# Mutating an antibody against glutamate--cysteine ligase

The target is glutamate--cysteine ligase from Eubacteriales, possibly a single domain of it. The site centres on a helix and neighbouring loops, where acidic and hydrophobic side chains mix.

Target sequence: MIEYENYGKLESLAELENAIEMGLDIEFLLYDTRYNISWRDNKPFICECPEGVAKFFDTSELLLQRYEVGDNPLKSLWGDMKILSM

The binder is an antibody Fv with a heavy chain (HC) and a light chain (LC).

Starting sequences: VH: QVQLQESGPGLVKPSETLSVTCTVSGGSVSSKYTVNGWIRQPPGKGLEWIGSIFRNGNTNYNPSLKSRVTISVDTSKNQFSLKLSSVTAADTAVYYCARSTLRFTDFGFIGVGLYFDHWGQGTLVTVSS VL: DIQMTQSPSTLSASVGDSVTITCRASQSIDDYLAWYQQKPGKAPKLLIYKASTLESGVPSRFSGSGSGTEFTLTISSLQPDDFATYYCQQADPRLPTFGQGTKLEIK

Predicted structure:
């Protein structure tokens, strides 16, 4: 029901931050690569789909600040993300 | 329709642990796209968020209370609970359990954030010798 | 943390009046703001979320506006049922915070 093909773009960084903190399982495209952000054992993680290794961070803030795509932190790239599902 | 109901003793002695349980009916305590939380209101005063527990088991607590608060879920009883340790008279309040439910449209999420759309009736807990 | 300041603290009005309650955030919260109504002895009731979206079942005489740091709740054509205390709340899942409340009294 809520897994929309081409769900869309985020309205703000705060929307992304809130979605992570709400515990959502977020799949998105960024520059033709598919990613998943979720939680395991109270730590947020991100992985490249389908075969990437999960990278864990102590907080969602650290995930957004320190995970890089190219030379850019994910935090600065929120506007280029295309949300595929929650 | 989802309903929330607080239960617990109305009187707690200073230095002891305050414990309140919220029973969820008409839905699951661990429903997707929901966050359960505790909010209190001292008599005649405003609302103070105590903390929330998310479906994944993560908790966020008010920093002013964090060292004394624990929120937990019992899925077998469809309940979530608050424990507040080392209470003083300042902890006398009406304690509310509440739930925030995320909503969606064809154009995406609406209201990504904590918007408490379901509340229990509240239970007064008095801290007194 | 983000402090929410409401004004006025108390507001007197008559049935049929229109009133506006203001909420100011200590830093930008975009439009992640809710309004609640609370009557004596009852739990708060969500009226508005995301600054301007009415919760289901809330009468259209309630409206919200604002973004950034300044927000308003407007109640047009007050009904007897509208005399209550109103709270704003910023919606950050890490630390939501409430305004101190505005009591709307009949007179």

Binder residues carry an HC or LC label, unlabelled residues belong to the target, and numbering is sequential along each chain. All structures and effects on binding are computed estimates, not measurements. Each variant is compared with the parent sequence, the best design up to that point.

## CDR-L1 and CDR-H2 along the helix

Does LC Y32->N improve predicted affinity?

Result: No, predicted affinity drops sharply. The CDR-L1 tyrosine rests on A14 and hydrogen-bonds to S12 and the E15 backbone, whereas asparagine only grazes N18. LC P93 also loses its packing with E21 and M22. A short amide probably cannot cover the surface the ring does.

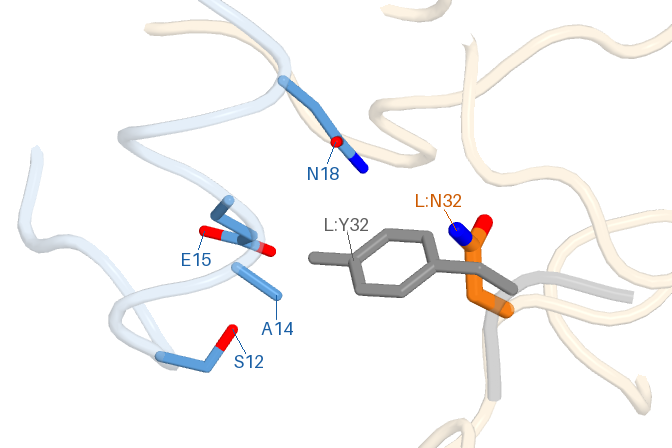
LC Y32->N near S12, A14, E15 and N18, with the old side chain gray, the new one orange and target residues blue. Throughout, dashed lines are the polar contacts of just the one model drawn; the discussion ignores those that don't recur across predictions.

Would HC N36->W / LC Y32->F be expected to give a better binder?

Result: No, a worse binder is predicted. Phenylalanine lies against A14 and E15 but lacks the tyrosine's hydrogen bonds, while neither residue at HC 36, in CDR-H1, contacts the target consistently. The missing hydroxyl may matter, but its effect cannot be separated from the tryptophan's bulk.

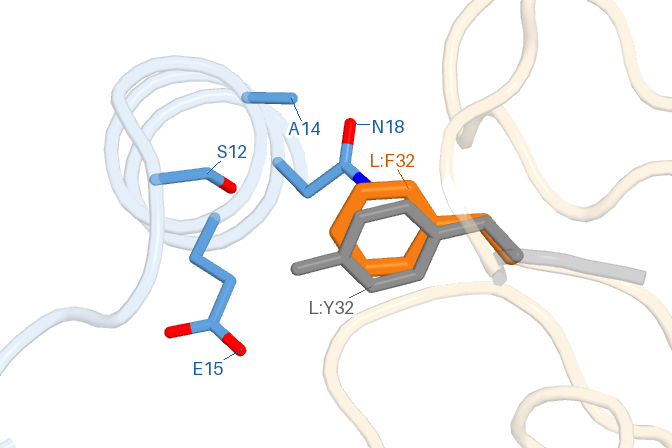
LC Y32->F near S12, A14, E15 and N18.

How should HC N60->Y rank against the parent sequence in modelled binding?

Result: Far below it. In CDR-H2, asparagine only brushes E21, while tyrosine packs against it and forms a hydrogen bond. However, the binder shifts, and LC Y32 loses A14 and its bond to the E15 backbone. Accommodating the ring may cost more than the new contacts repay.

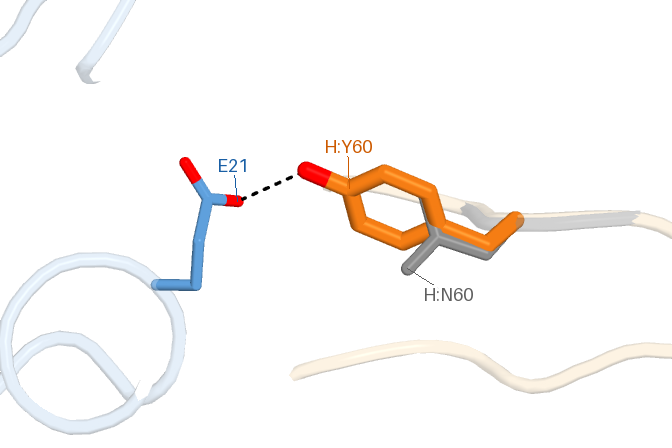
HC N60->Y beside E21, with the old binder laid onto the new pose.

## CDR-H3 and the surface around M22

Is predicted affinity improved by HC F109->S?

Result: No, it drops. This CDR-H3 phenylalanine packs against Y7, L24 and M86. Serine instead hydrogen-bonds to E11, and the backbone bond from HC V112 to N18 disappears. A polar contact seems a poor exchange for covering that hydrophobic patch.

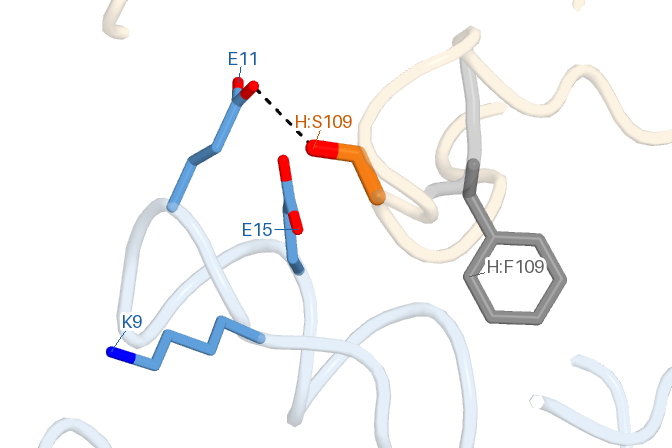
HC F109->S near K9, E11 and E15, with the old binder laid onto the new pose.

Would ordering HC G113->Y give a better predicted binder?

Result: No, a far worse one. The CDR-H3 glycine sits at the edge of contact with N18 and M22, and the variant cannot be placed reliably on the target. There may be no room for a ring, or the loop may need glycine's backbone freedom.

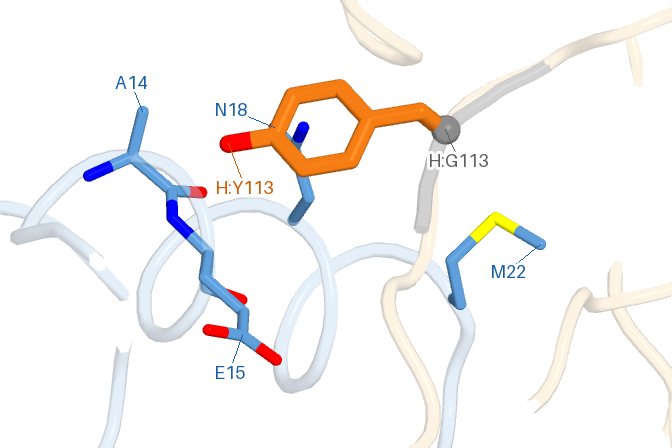
HC G113->Y near N18 and M22, with the variant laid onto the earlier design's pose.

Where does HC V112->S rank against the parent sequence?

Result: Far below it in predicted binding. Valine, in CDR-H3, nestles against E15, N18 and A19 while its backbone hydrogen-bonds to N18. Serine yields no trustworthy model of the complex. It could in principle make the same backbone bond, so lost nonpolar bulk is the likelier cause.

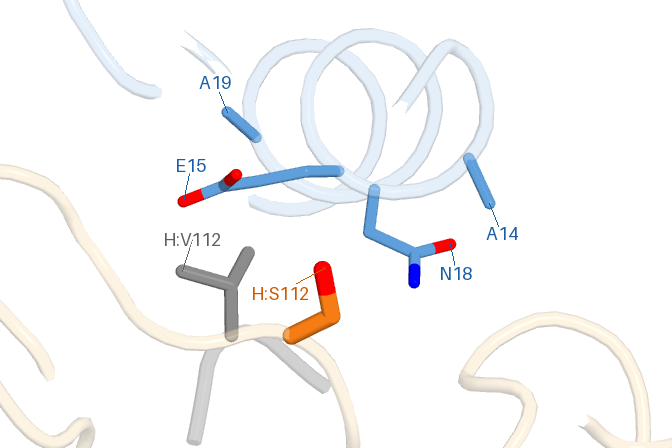
HC V112->S near A14, E15, N18 and A19.

Does HC V35->M / LC R94->Y raise computed affinity?

Result: No, computed affinity falls steeply, and the binder's placement becomes uncertain. In the parent sequence, HC V35 in CDR-H1 touches M22, while LC R94 in CDR-L3 leans on E21 and forms salt bridges with E17 and E61. Removing that charge or crowding M22 could each be responsible.

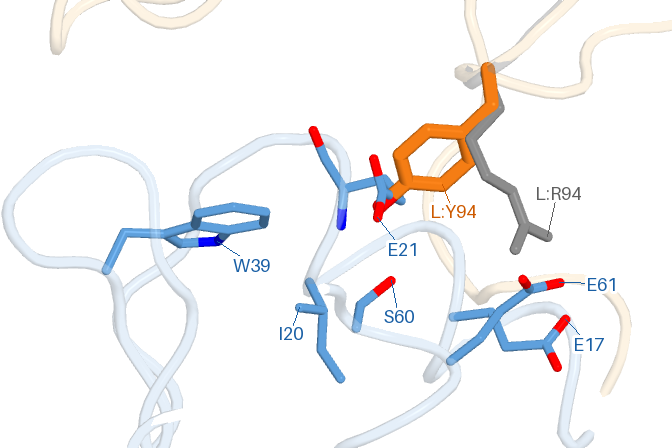
LC R94->Y near E17, E21 and E61, with the variant laid onto the earlier design's pose.

Is a better binder expected from HC G113->V / LC Y32->D?

Result: No, a far worse one is expected, with no dependable bound arrangement. Valine adds bulk where glycine skims N18 and M22, and aspartate replaces the ring on A14 with a negative charge near E15. Other mutations at each position fare badly alone, so either could contribute here.

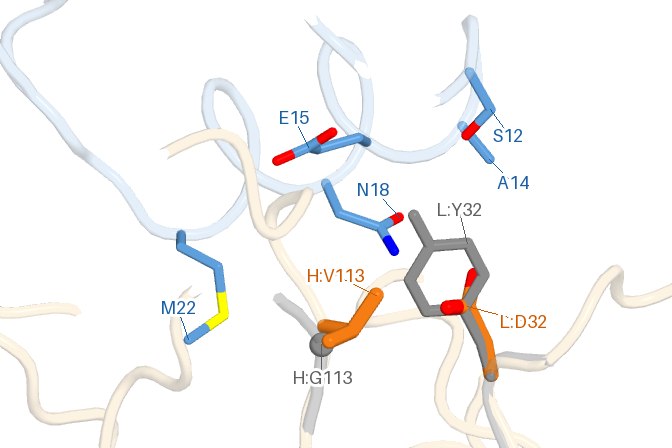
HC G113->V / LC Y32->D near A14, E15, N18 and M22, with the variant laid onto the earlier design's pose.

How does HC L102->Y compare with the parent sequence?

Result: It ranks far lower in modelled binding. The CDR-H3 leucine makes a nonpolar contact with L24, and the tyrosine variant has no convincing placement. A larger, polar-tipped ring perhaps does not fit this spot.

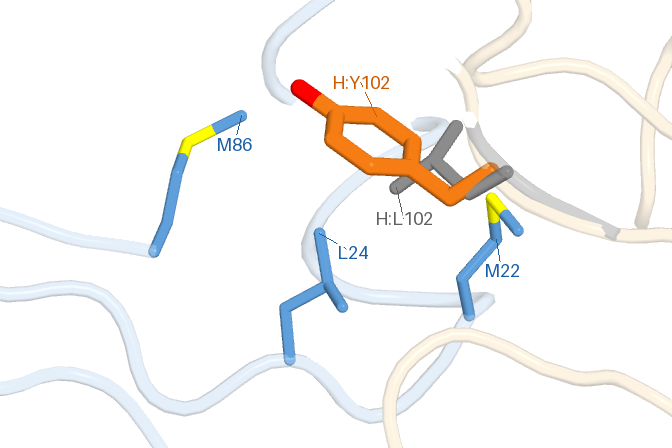
HC L102->Y near M22, L24 and M86.

Does HC V35->P improve predicted affinity?

Result: No, it is roughly steady, so the starting design remains the parent sequence. Proline meets M22 as valine does, although HC F109 loses L24. Another compact nonpolar residue appears to serve about as well.

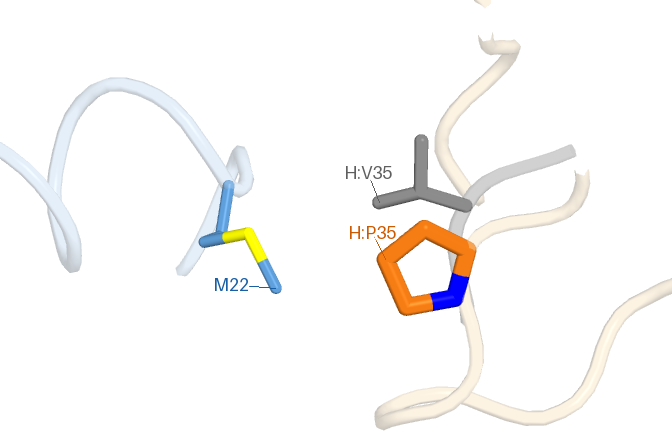
HC V35->P beside M22.

Would HC L114->I give a better predicted binder?

Result: Yes, and the variant becomes the parent sequence. Both leucine and isoleucine pack against M22 from CDR-H3, so the contacts do not explain the gain. Branching nearer the backbone might steady the loop.

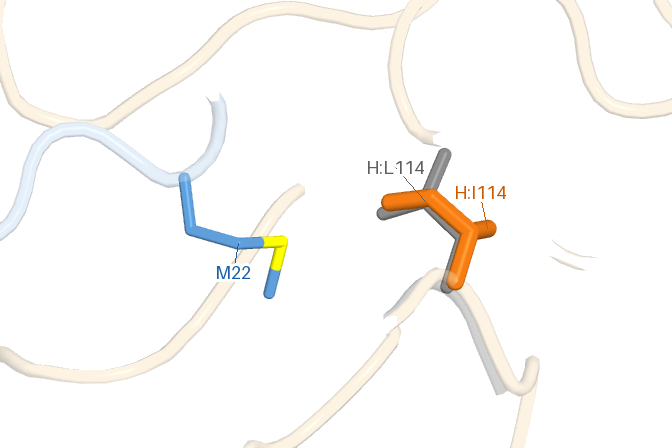
HC L114->I beside M22.

Where should HC V112->I rank against this parent sequence?

Result: Above it in predicted binding, and the mutation is carried forward. Isoleucine keeps valine's contacts with E15, N18 and A19, including the backbone bond. Elsewhere, HC Y33 gains a hydrogen bond to the I2 backbone and HC F104 settles against I2, while LC Y32 loses its bond to S12. The extra carbon may fill the space more fully.

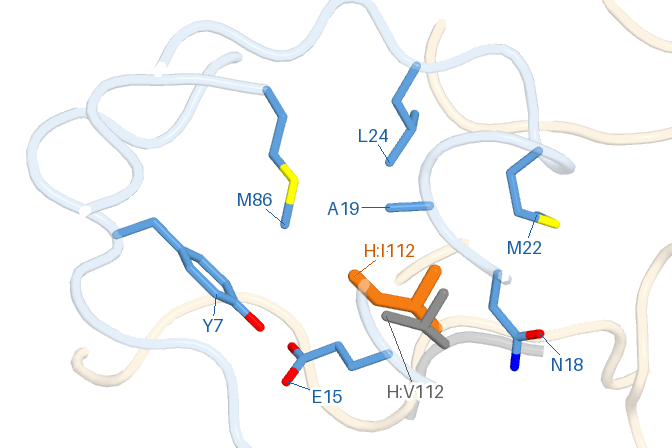
HC V112->I near E15, N18, A19 and M86.

## The target's termini and flanking loops

Does HC Y33->S / HC D106->H improve modelled affinity?

Result: No, it drops greatly. The CDR-H1 tyrosine rests on L24 and hydrogen-bonds to the backbones of I2 and M86; serine keeps only the M86 bond. In CDR-H3, histidine loses the aspartate's backbone hydrogen bond to Y4 and merely skims E5, N6 and Y7. The binder shifts, and HC N58 leaves W39 and N42. Weaker anchoring at the target's N-terminus is a plausible cause, but neither mutation is isolated.

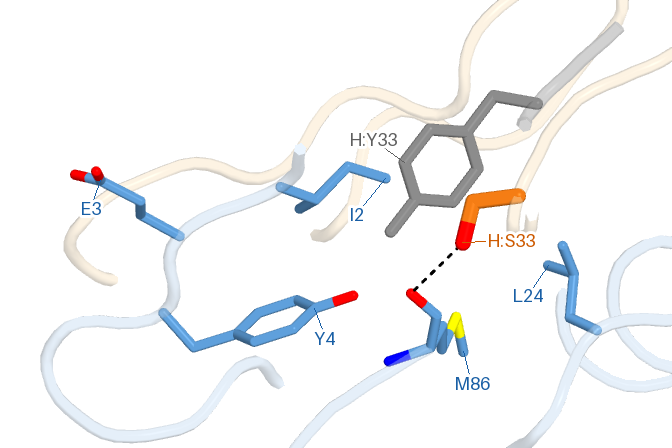
HC Y33->S near I2, L24 and M86.

Would ordering HC D106->H / HC F109->I give a better binder?

Result: No, a worse one is predicted. Histidine makes no lasting contact in place of the Y4 bond, and isoleucine keeps M86 but not Y7. HC Y33 loses its bond to I2, and HC F104 its packing there. Either mutation could account for the decline.

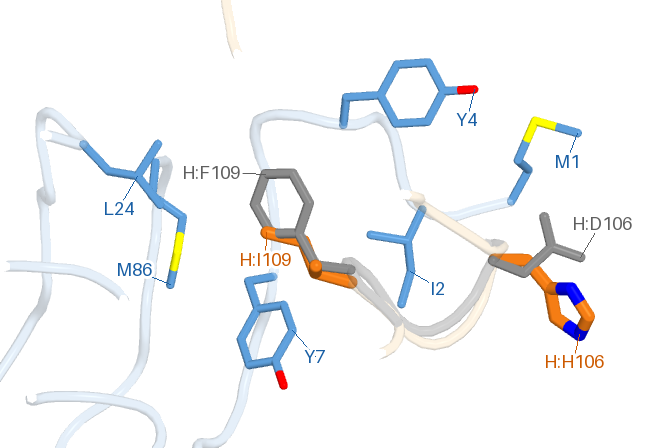
HC D106->H / HC F109->I near I2, Y4, Y7 and M86.

How should HC V35->T / LC D30->E rank against the parent sequence?

Result: Above it in computed binding, and both mutations are kept. In CDR-L1, aspartate hardly reaches S12 and A14, whereas the longer glutamate hydrogen-bonds to S12. Threonine touches M22 more lightly than valine, and HC I114 loses its packing there. HC N60 gains a hydrogen bond to E21, while LC D31 comes near the like-charged E11. The new bonds may outweigh these costs, though neither mutation can be credited alone.

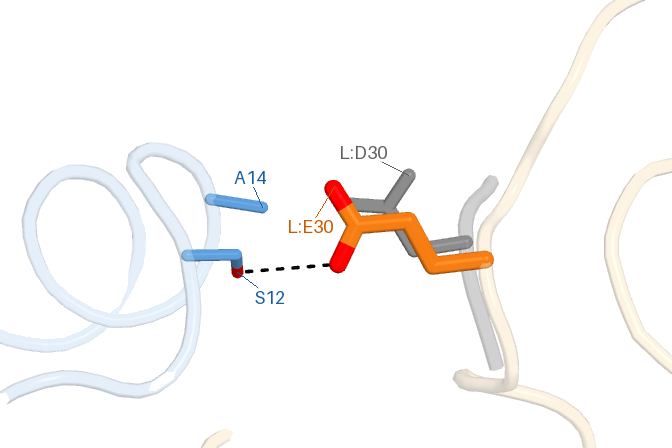
LC D30->E near S12 and A14.

## CDR-H3 beside Y7 and the helix

Does HC F107->Y raise predicted affinity?

Result: No, it stays about level, and the parent sequence stands. Phenylalanine only grazes Y7, and tyrosine has no persistent contact, so the added hydroxyl apparently finds no partner on the target.

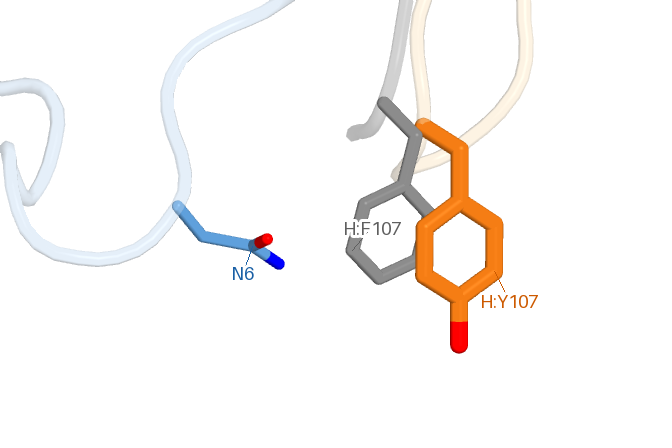
HC F107->Y near N6.

Would HC I112->M be expected to give a better binder?

Result: No, a roughly equivalent one is expected, so isoleucine stays. Methionine preserves the packing with E15, N18 and A19 and the backbone bond, while exchanging M86 for L24. The position seems to accept larger hydrophobic side chains of either shape.

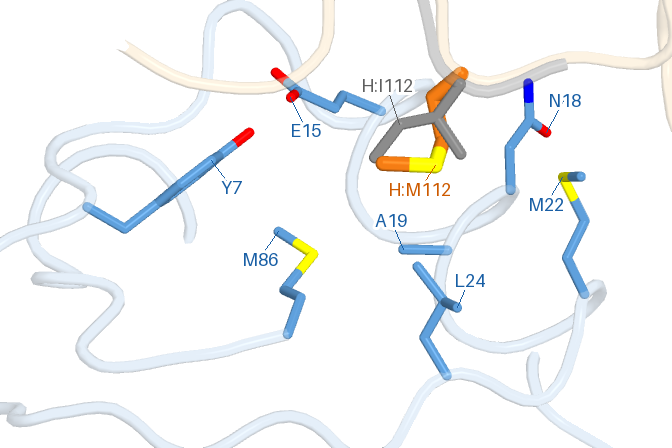
HC I112->M near E15, N18, A19, L24 and M86.

## The whole interface

The best design carries HC V35->T / HC V112->I / HC L114->I / LC D30->E. It is predicted to bind far better than the starting design, and its interface is modelled with confidence.

Final sequences: VH: QVQLQESGPGLVKPSETLSVTCTVSGGSVSSKYTTNGWIRQPPGKGLEWIGSIFRNGNTNYNPSLKSRVTISVDTSKNQFSLKLSSVTAADTAVYYCARSTLRFTDFGFIGIGIYFDHWGQGTLVTVSS VL: DIQMTQSPSTLSASVGDSVTITCRASQSIEDYLAWYQQKPGKAPKLLIYKASTLESGVPSRFSGSGSGTEFTLTISSLQPDDFATYYCQQADPRLPTFGQGTKLEIK

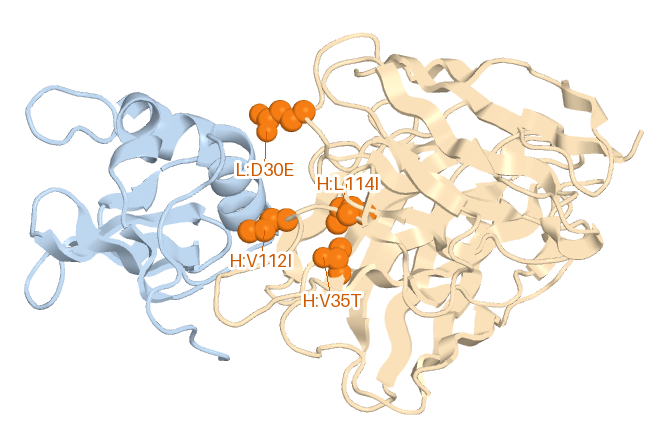
The final complex, with the target pale blue, the binder pale orange and side chains that differ from the start as orange spheres.

The predictions favor a hydrophobic CDR-H3 over the helix and the adjoining patch of Y7, L24 and M86. That means isoleucine or methionine at HC 112, leucine at HC 102 and phenylalanine at HC 109, supported by glycine at HC 113 and isoleucine at HC 114. Nearby, HC 35 tolerates compact residues.

Around this core, they favor tyrosine at LC 32 against A14. Evidence from paired mutations, which is less certain, also supports tyrosine at HC 33 linking I2 and M86, arginine at LC 94 facing E61, and glutamate at LC 30 reaching S12.

They argue against small polar replacements at HC 109, HC 112 and LC 32, and against the bulk of tyrosine at HC 60, HC 102 and HC 113. The predicted gains come from modest changes in side-chain length and shape, and a new hydrogen bond is no guarantee of one when existing packing is lost.